Student: The target is an XRE family transcriptional regulator from Actinomycetes.

Target sequence: MSSEKKTQTMKPATAAQKLGILLEAAPEEFQNSAISRTDLAELEENPPAWLVDLRANGPHPKQVVAAKLGVSISGLARGEMTESLTTAEISALLQQPPAWLVTERATQHEVREEQIRVKDRDAERARKAAHVARQAAQIEGKPVKEKPRGKNRR

Starting binder: SEEELERRRKEELEERVRELLARLEPLAEEEGLEKIYSPFKSHVLGVLKLKDEFSEERLERVLRAELREFRDAASENRKIVEEIERFLNQ

In silico complex, binder last:
Amino acid sequence: MSSEKKTQTMKPATAAQKLGILLEAAPEEFQNSAISRTDLAELEENPPAWLVDLRANGPHPKQVVAAKLGVSISGLARGEMTESLTTAEISALLQQPPAWLVTERATQHEVREEQIRVKDRDAERARKAAHVARQAAQIEGKPVKEKPRGKNRR
Amino acid sequence: SEEELERRRKEELEERVRELLARLEPLAEEEGLEKIYSPFKSHVLGVLKLKDEFSEERLERVLRAELREFRDAASENRKIVEEIERFLNQ
């Protein structure tokens, strides 16, 4: 019989991050115990009531707050959001957005639009290069496949 | 003056956007989309409230981005999509 190896575990903070919850708001048992990937998978497949509640209502960690508000984490800092927020508080901000939130969302829209524009330009250049190569191959009677150019990994 | 022309263009843009919101609101109510329409409207109005802090070009880019985001969220509603695309193609 093979010796059972220690099951690899992760720190509670890492598990909370993977679950999208604020560690300090979880039950003390969760906060104080390392858990395995198997335990994490069980929590995700059969979430207990406390996990369902935290995911629905918060308080949420900064990365979740930023995503829900449509801003960057740096944008949260500029807006002086030093505390975690509940879903109700996020909804109130979205219903009556303060000036810093309007400005930060505007910045994120511009970042996203620029990323789309660059991606589209690079794709168009790749299509044009492929077309030129096919036309050249038809004149010389050779098949050519040209790989897309300008694509970047995310 | 160029400053007055920019101000006038911002006011015209604001009027066009407010007219679009007036057309979108009953469509969103008909289709049960109030949960996504309400925060979208609030953000658009927030941007318009701060229009003097944006150049006209930035104001238009930001408003168009908000409209595209709502269009994508409401993509299964043909009437909403058509209203937004009509505005974007002006």

Tutor: Every structure and outcome here comes from computation, and none from measurement.

Student: Does swapping L to R at position 50 of the binder hurt or help binding?

Tutor: It is predicted to hurt badly. L50, in the binder's second helix, rests against the target's A99 and V102. With arginine, no reliable complex emerges, probably because a long, charged side chain suits this greasy patch poorly.

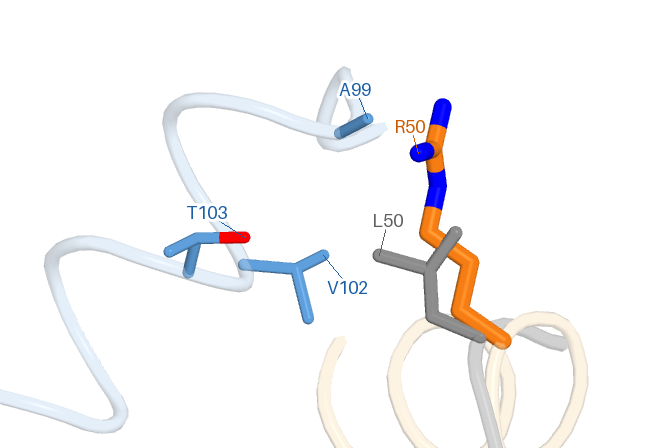
L to R at position 50, overlaid on the earlier pose, with the old side chain gray, the new one orange and the target's A99, V102 and T103 blue. The close-ups each come from a single predicted structure, whose polar contacts are dashed; a bond that most other predictions lack is treated as absent in the text.

Student: Would a design with P to Y at position 39 and R to Y at position 58 beat the current lead, still the starting binder?

Tutor: Probably not; it is predicted to fall far short, with no dependable placement. The binder's P39 lies against the target's L94, while R58, in its third helix, forms a salt bridge with the target's E110. Tyrosine adds bulk at one site and removes charge at the other; either could be responsible.

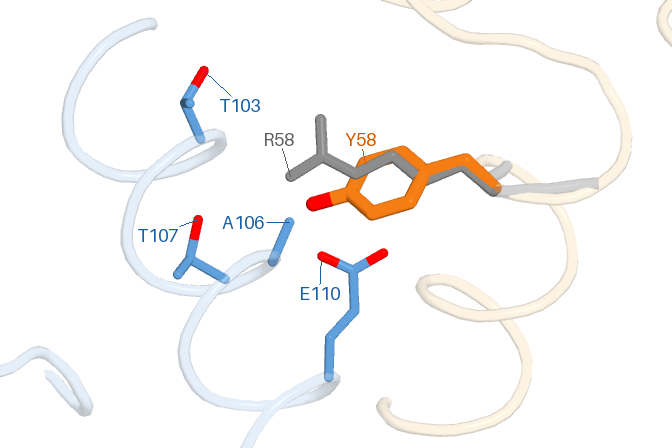
R to Y at position 58, overlaid on the earlier pose near the target's A106 and E110.

Student: With F to L at position 54, is binding tighter or looser?

Tutor: Looser, in the prediction. From a binder loop, F54 reaches the target's A106. The smaller leucine keeps no steady contact, and the binder's L50 also loses the target's A99. Reach seems to matter as well as greasiness.

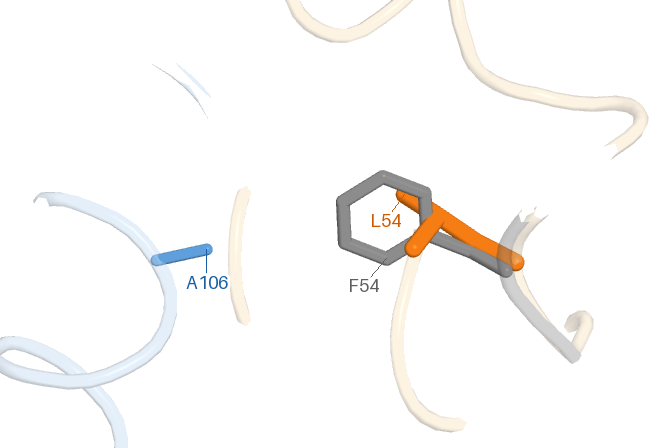
F to L at position 54, beside the target's A106.

Student: Do S to R at position 42 and E to K at position 69 weaken or strengthen binding?

Tutor: They weaken predicted binding greatly, leaving the pose uncertain. The binder's S42 hydrogen-bonds to the backbone of the target's Q95, and its E69 pairs with the target's R105. Arginine may crowd the first site and lysine may repel R105, but their effects can't be separated.

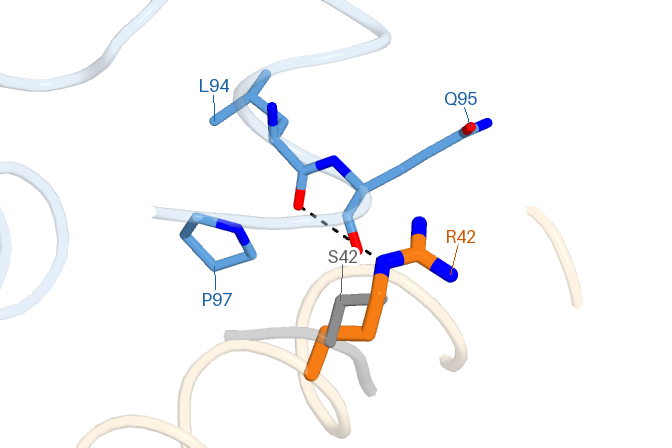
S to R at position 42, near the target's L94, Q95 and P97.

Student: Is the interaction likely to be reinforced by V to P at position 47 and L to N at position 50?

Tutor: No, likely severely undermined, and no convincing complex is predicted. Both original side chains touch the target's V102. Proline can disrupt the binder's helix, and asparagine puts a polar group against a nonpolar surface, so both swaps are suspects.

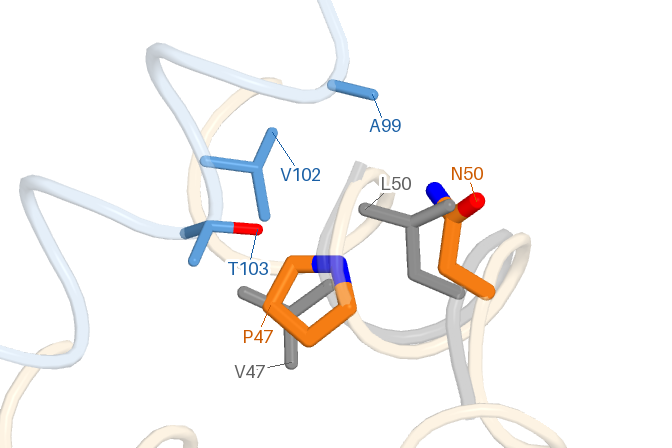
V to P at position 47 and L to N at position 50, overlaid on the earlier pose near the target's A99 and V102.

Student: Does H to D at position 43 hurt or help?

Tutor: Neither, by the prediction. The binder's H43 nestles among the target's L94, P97, L101 and R105, hydrogen-bonding to the last. Aspartate trades that packing for a salt bridge to R105 and a hydrogen bond to the target's H109. The binder's third helix gains contacts, while its second loses hydrogen bonds to Q95 and its hold on V102. These may cancel out, and the current lead stays.

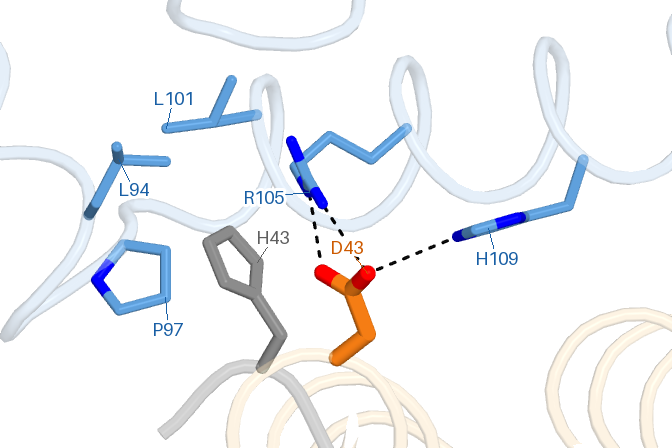
H to D at position 43, among the target's L94, P97, L101, R105 and H109.

Student: Would R to Y at position 68 with E to T at position 69 beat the current lead?

Tutor: Probably not; it is expected to trail far behind, without a trustworthy pose. The binder's R68 pairs with the target's E113, and its E69 with R105. Neutral replacements can't form those salt bridges, a plausible cause, though neither swap is isolated.

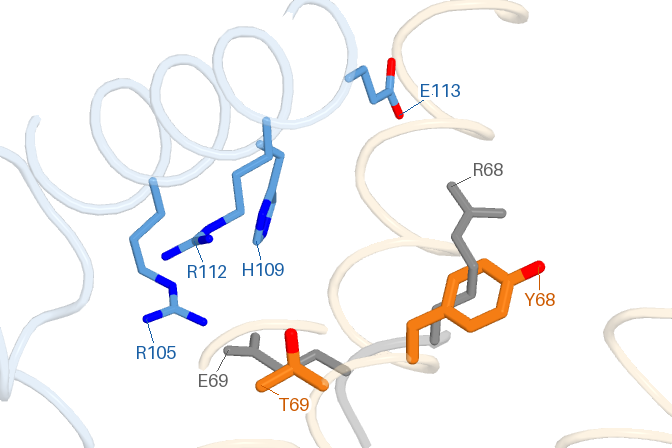
R to Y at position 68 and E to T at position 69, near the target's R105 and E113.

Student: Does A to G at position 65 make binding tighter or looser?

Tutor: Tighter, as modelled. A65, in the binder's third helix, leans on the target's H109. Glycine instead makes a backbone hydrogen bond to the target's E113, which the binder's R61 now also touches. Farther off, the binder's H43 gains a hydrogen bond to the target's L94 backbone and P39 meets Q95, although L50 loses A99. Removing the methyl group may let the helices settle closer. This design becomes the current lead.

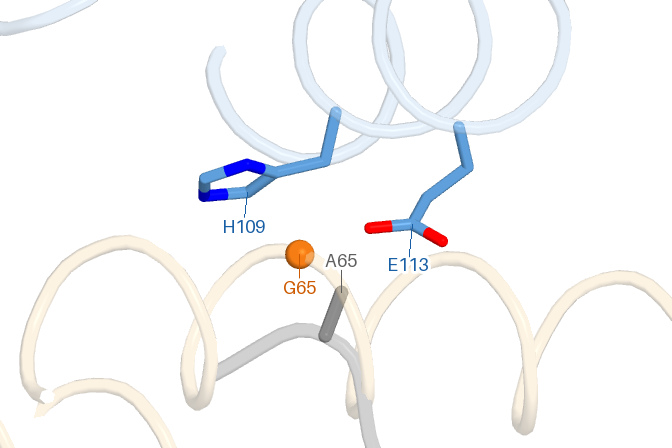
A to G at position 65, beside the target's H109 and E113.

Student: Do E to R at position 15 and K to E at position 35 weaken or strengthen binding?

Tutor: Neither; predicted binding holds steady. Position 15, in the binder's first helix, has no lasting target contact either way, and position 35 goes from none to grazing the target's Q95. These charge reversals seem too peripheral to matter, and aren't kept.

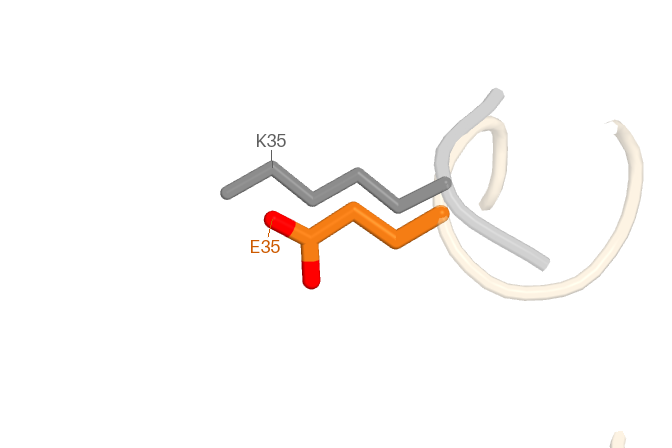
K to E at position 35, with no target residue near enough to draw.

Student: Are R to S at position 68 and D to R at position 72 likely to reinforce the interaction?

Tutor: No, they likely undermine it greatly, with no clear placement predicted. In the current lead, R68 lies along the target's E113 and I116, pairing with the glutamate, while D72 pairs with the target's R112. Serine gives up reach and charge, and the new arginine would face another positive charge. Either may do the damage.

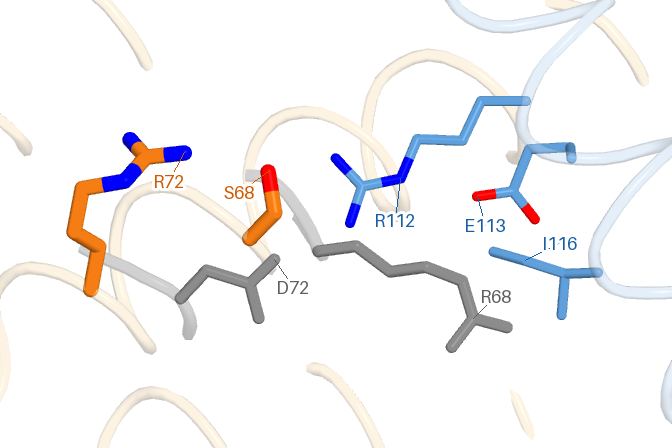
R to S at position 68 and D to R at position 72, overlaid on the earlier pose near the target's R112, E113 and I116.

Student: Do S to A at position 38 and G to A at position 65 hurt or help?

Tutor: They hurt predicted binding. Without its hydroxyl, the binder's position 38 loses a hydrogen bond to the target's Q95. Alanine at 65 touches the target's H109 and E113, but the backbone hydrogen bond and the other gains that came with glycine disappear. That fits the earlier result at 65, and leaves the serine's own share unclear.

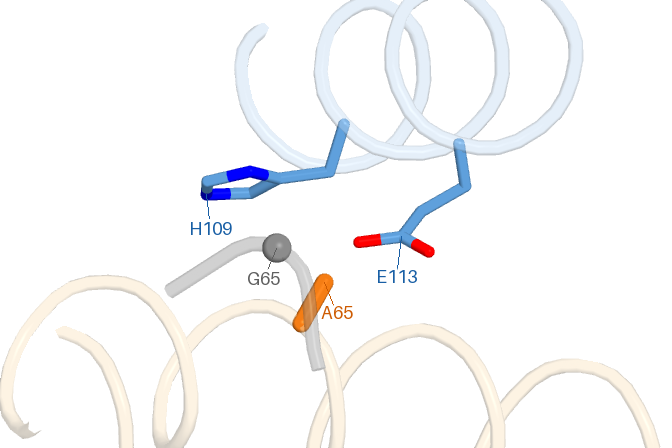
G to A at position 65, beside the target's H109 and E113.

Student: Would V to L at position 62 beat the current lead?

Tutor: Probably not; the prediction puts it far behind and yields no credible pose. V62, in the binder's third helix, sits against the target's A106. Leucine is also nonpolar but longer, which suggests there is little spare room.

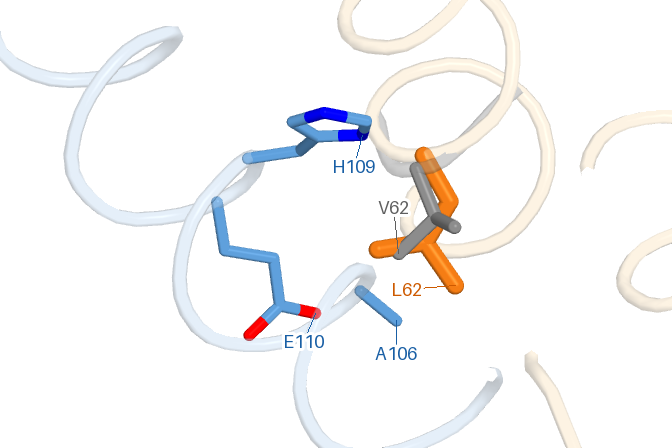
V to L at position 62, near the target's A106, H109 and E110.

Student: With G to A at position 46 and L to Y at position 50, is binding tighter or looser?

Tutor: Much looser, as computed. The binder's G46 only brushes the target's V102, whereas alanine meets P97. Tyrosine keeps leucine's contact with V102 and adds the target's P98 and A99. However, the binder's S38 and P39 lose their hold on the target's L94 and Q95. The added bulk may lever that end of the helix away.

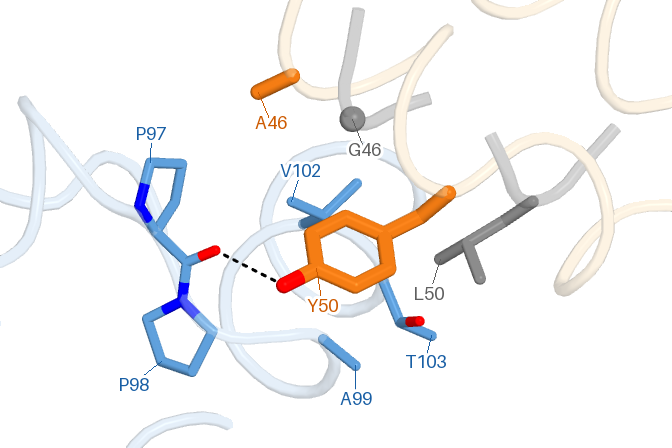
G to A at position 46 and L to Y at position 50, near the target's P97, P98, A99 and V102.

Student: Do H to Q at position 43 and G to A at position 46 weaken or strengthen binding?

Tutor: They strengthen predicted binding, and this design becomes the current lead. Glutamine packs less widely than histidine but keeps the hydrogen bonds to the target's R105 and L94 backbone. The binder's S42 adds a hydrogen bond to the target's Q95 while losing P97. A46 just skims the target's P97 and V102, though alanine may steady the helix. Neither swap earns the credit alone, but since A46 is tolerated here, tyrosine looks the likelier problem in the previous design.

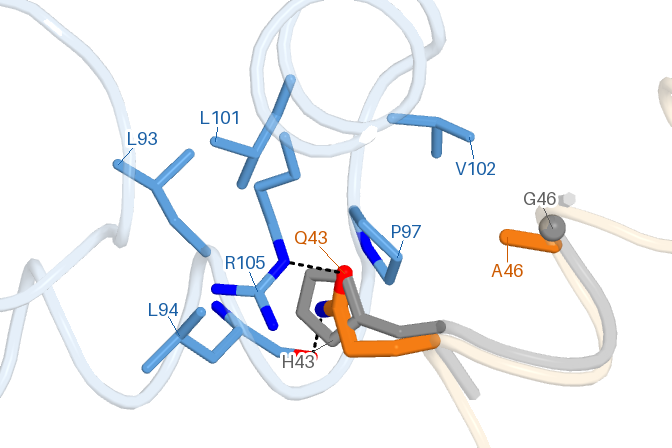
H to Q at position 43 and G to A at position 46, near the target's L94, P97, V102 and R105.

Student: Is F to Y at position 54 likely to reinforce the interaction?

Tutor: No, it likely leaves predicted binding as it is, so phenylalanine stays. Tyrosine touches the target's A106 more lightly, and the binder's R61 loses its salt bridge to the target's E110. The contacts don't explain why this costs so little.

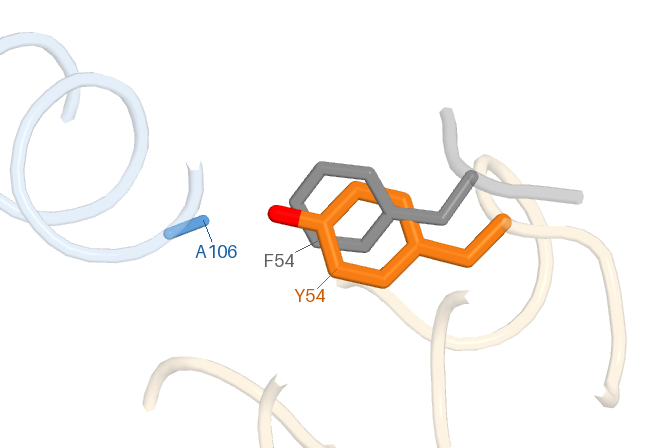
F to Y at position 54, beside the target's A106.

Student: Do S to I at position 42 and R to M at position 58 hurt or help?

Tutor: They are predicted to hurt badly, leaving no well-defined complex. Isoleucine lacks the hydroxyl that serine offers the target's Q95, and methionine can't replace arginine's salt bridge to the target's E110. Either loss could account for it.

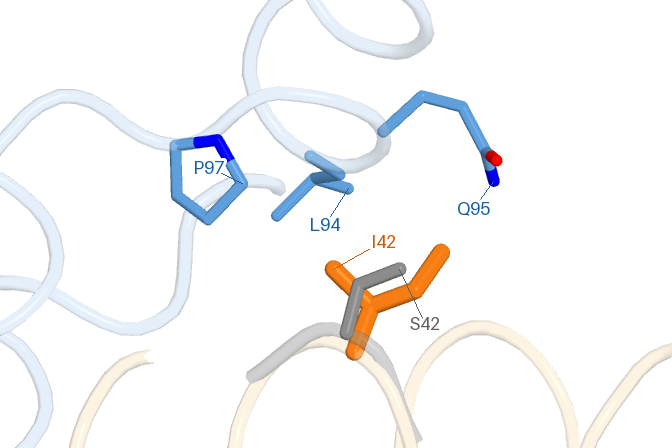
S to I at position 42, near the target's L94, Q95 and P97.

Student: Which design comes out best overall?

Tutor: The one carrying H to Q at position 43, G to A at position 46 and A to G at position 65. Its modelled interface is confident, and it is predicted to bind far better than the starting binder.

Final binder: SEEELERRRKEELEERVRELLARLEPLAEEEGLEKIYSPFKSQVLAVLKLKDEFSEERLERVLRGELREFRDAASENRKIVEEIERFLNQ

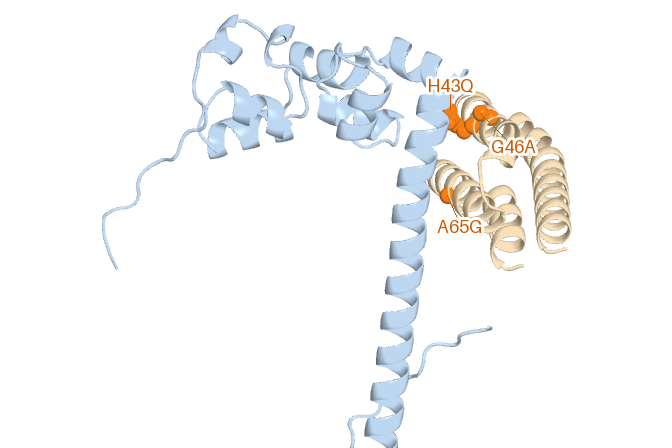
The whole final complex, with the target pale blue, the binder pale orange and the side chains that differ from the start as orange spheres.

Student: What does this target want from a binder?

Tutor: The predictions favor small hydroxyl side chains at binder positions 38 and 42, facing the target's Q95, and a polar residue at 43 that reaches R105, with glutamine alongside A46 doing best. In the middle, they favor L50 against the target's V102, and an aromatic ring at 54 and compact V62 against A106. Glycine at 65 is preferred to alanine.

Along the binder's third helix, they favor complementary charges: arginines at 58, 61, 64 and 68 for the target's E110 and E113, and glutamates at 66 and 69 for R105. The evidence for these pairs and the serines comes from modelled contacts and combined swaps, so individual contributions are uncertain. The predictions argue against removing or reversing those charges, putting charge or bulk at 50, shrinking 54 or enlarging 62.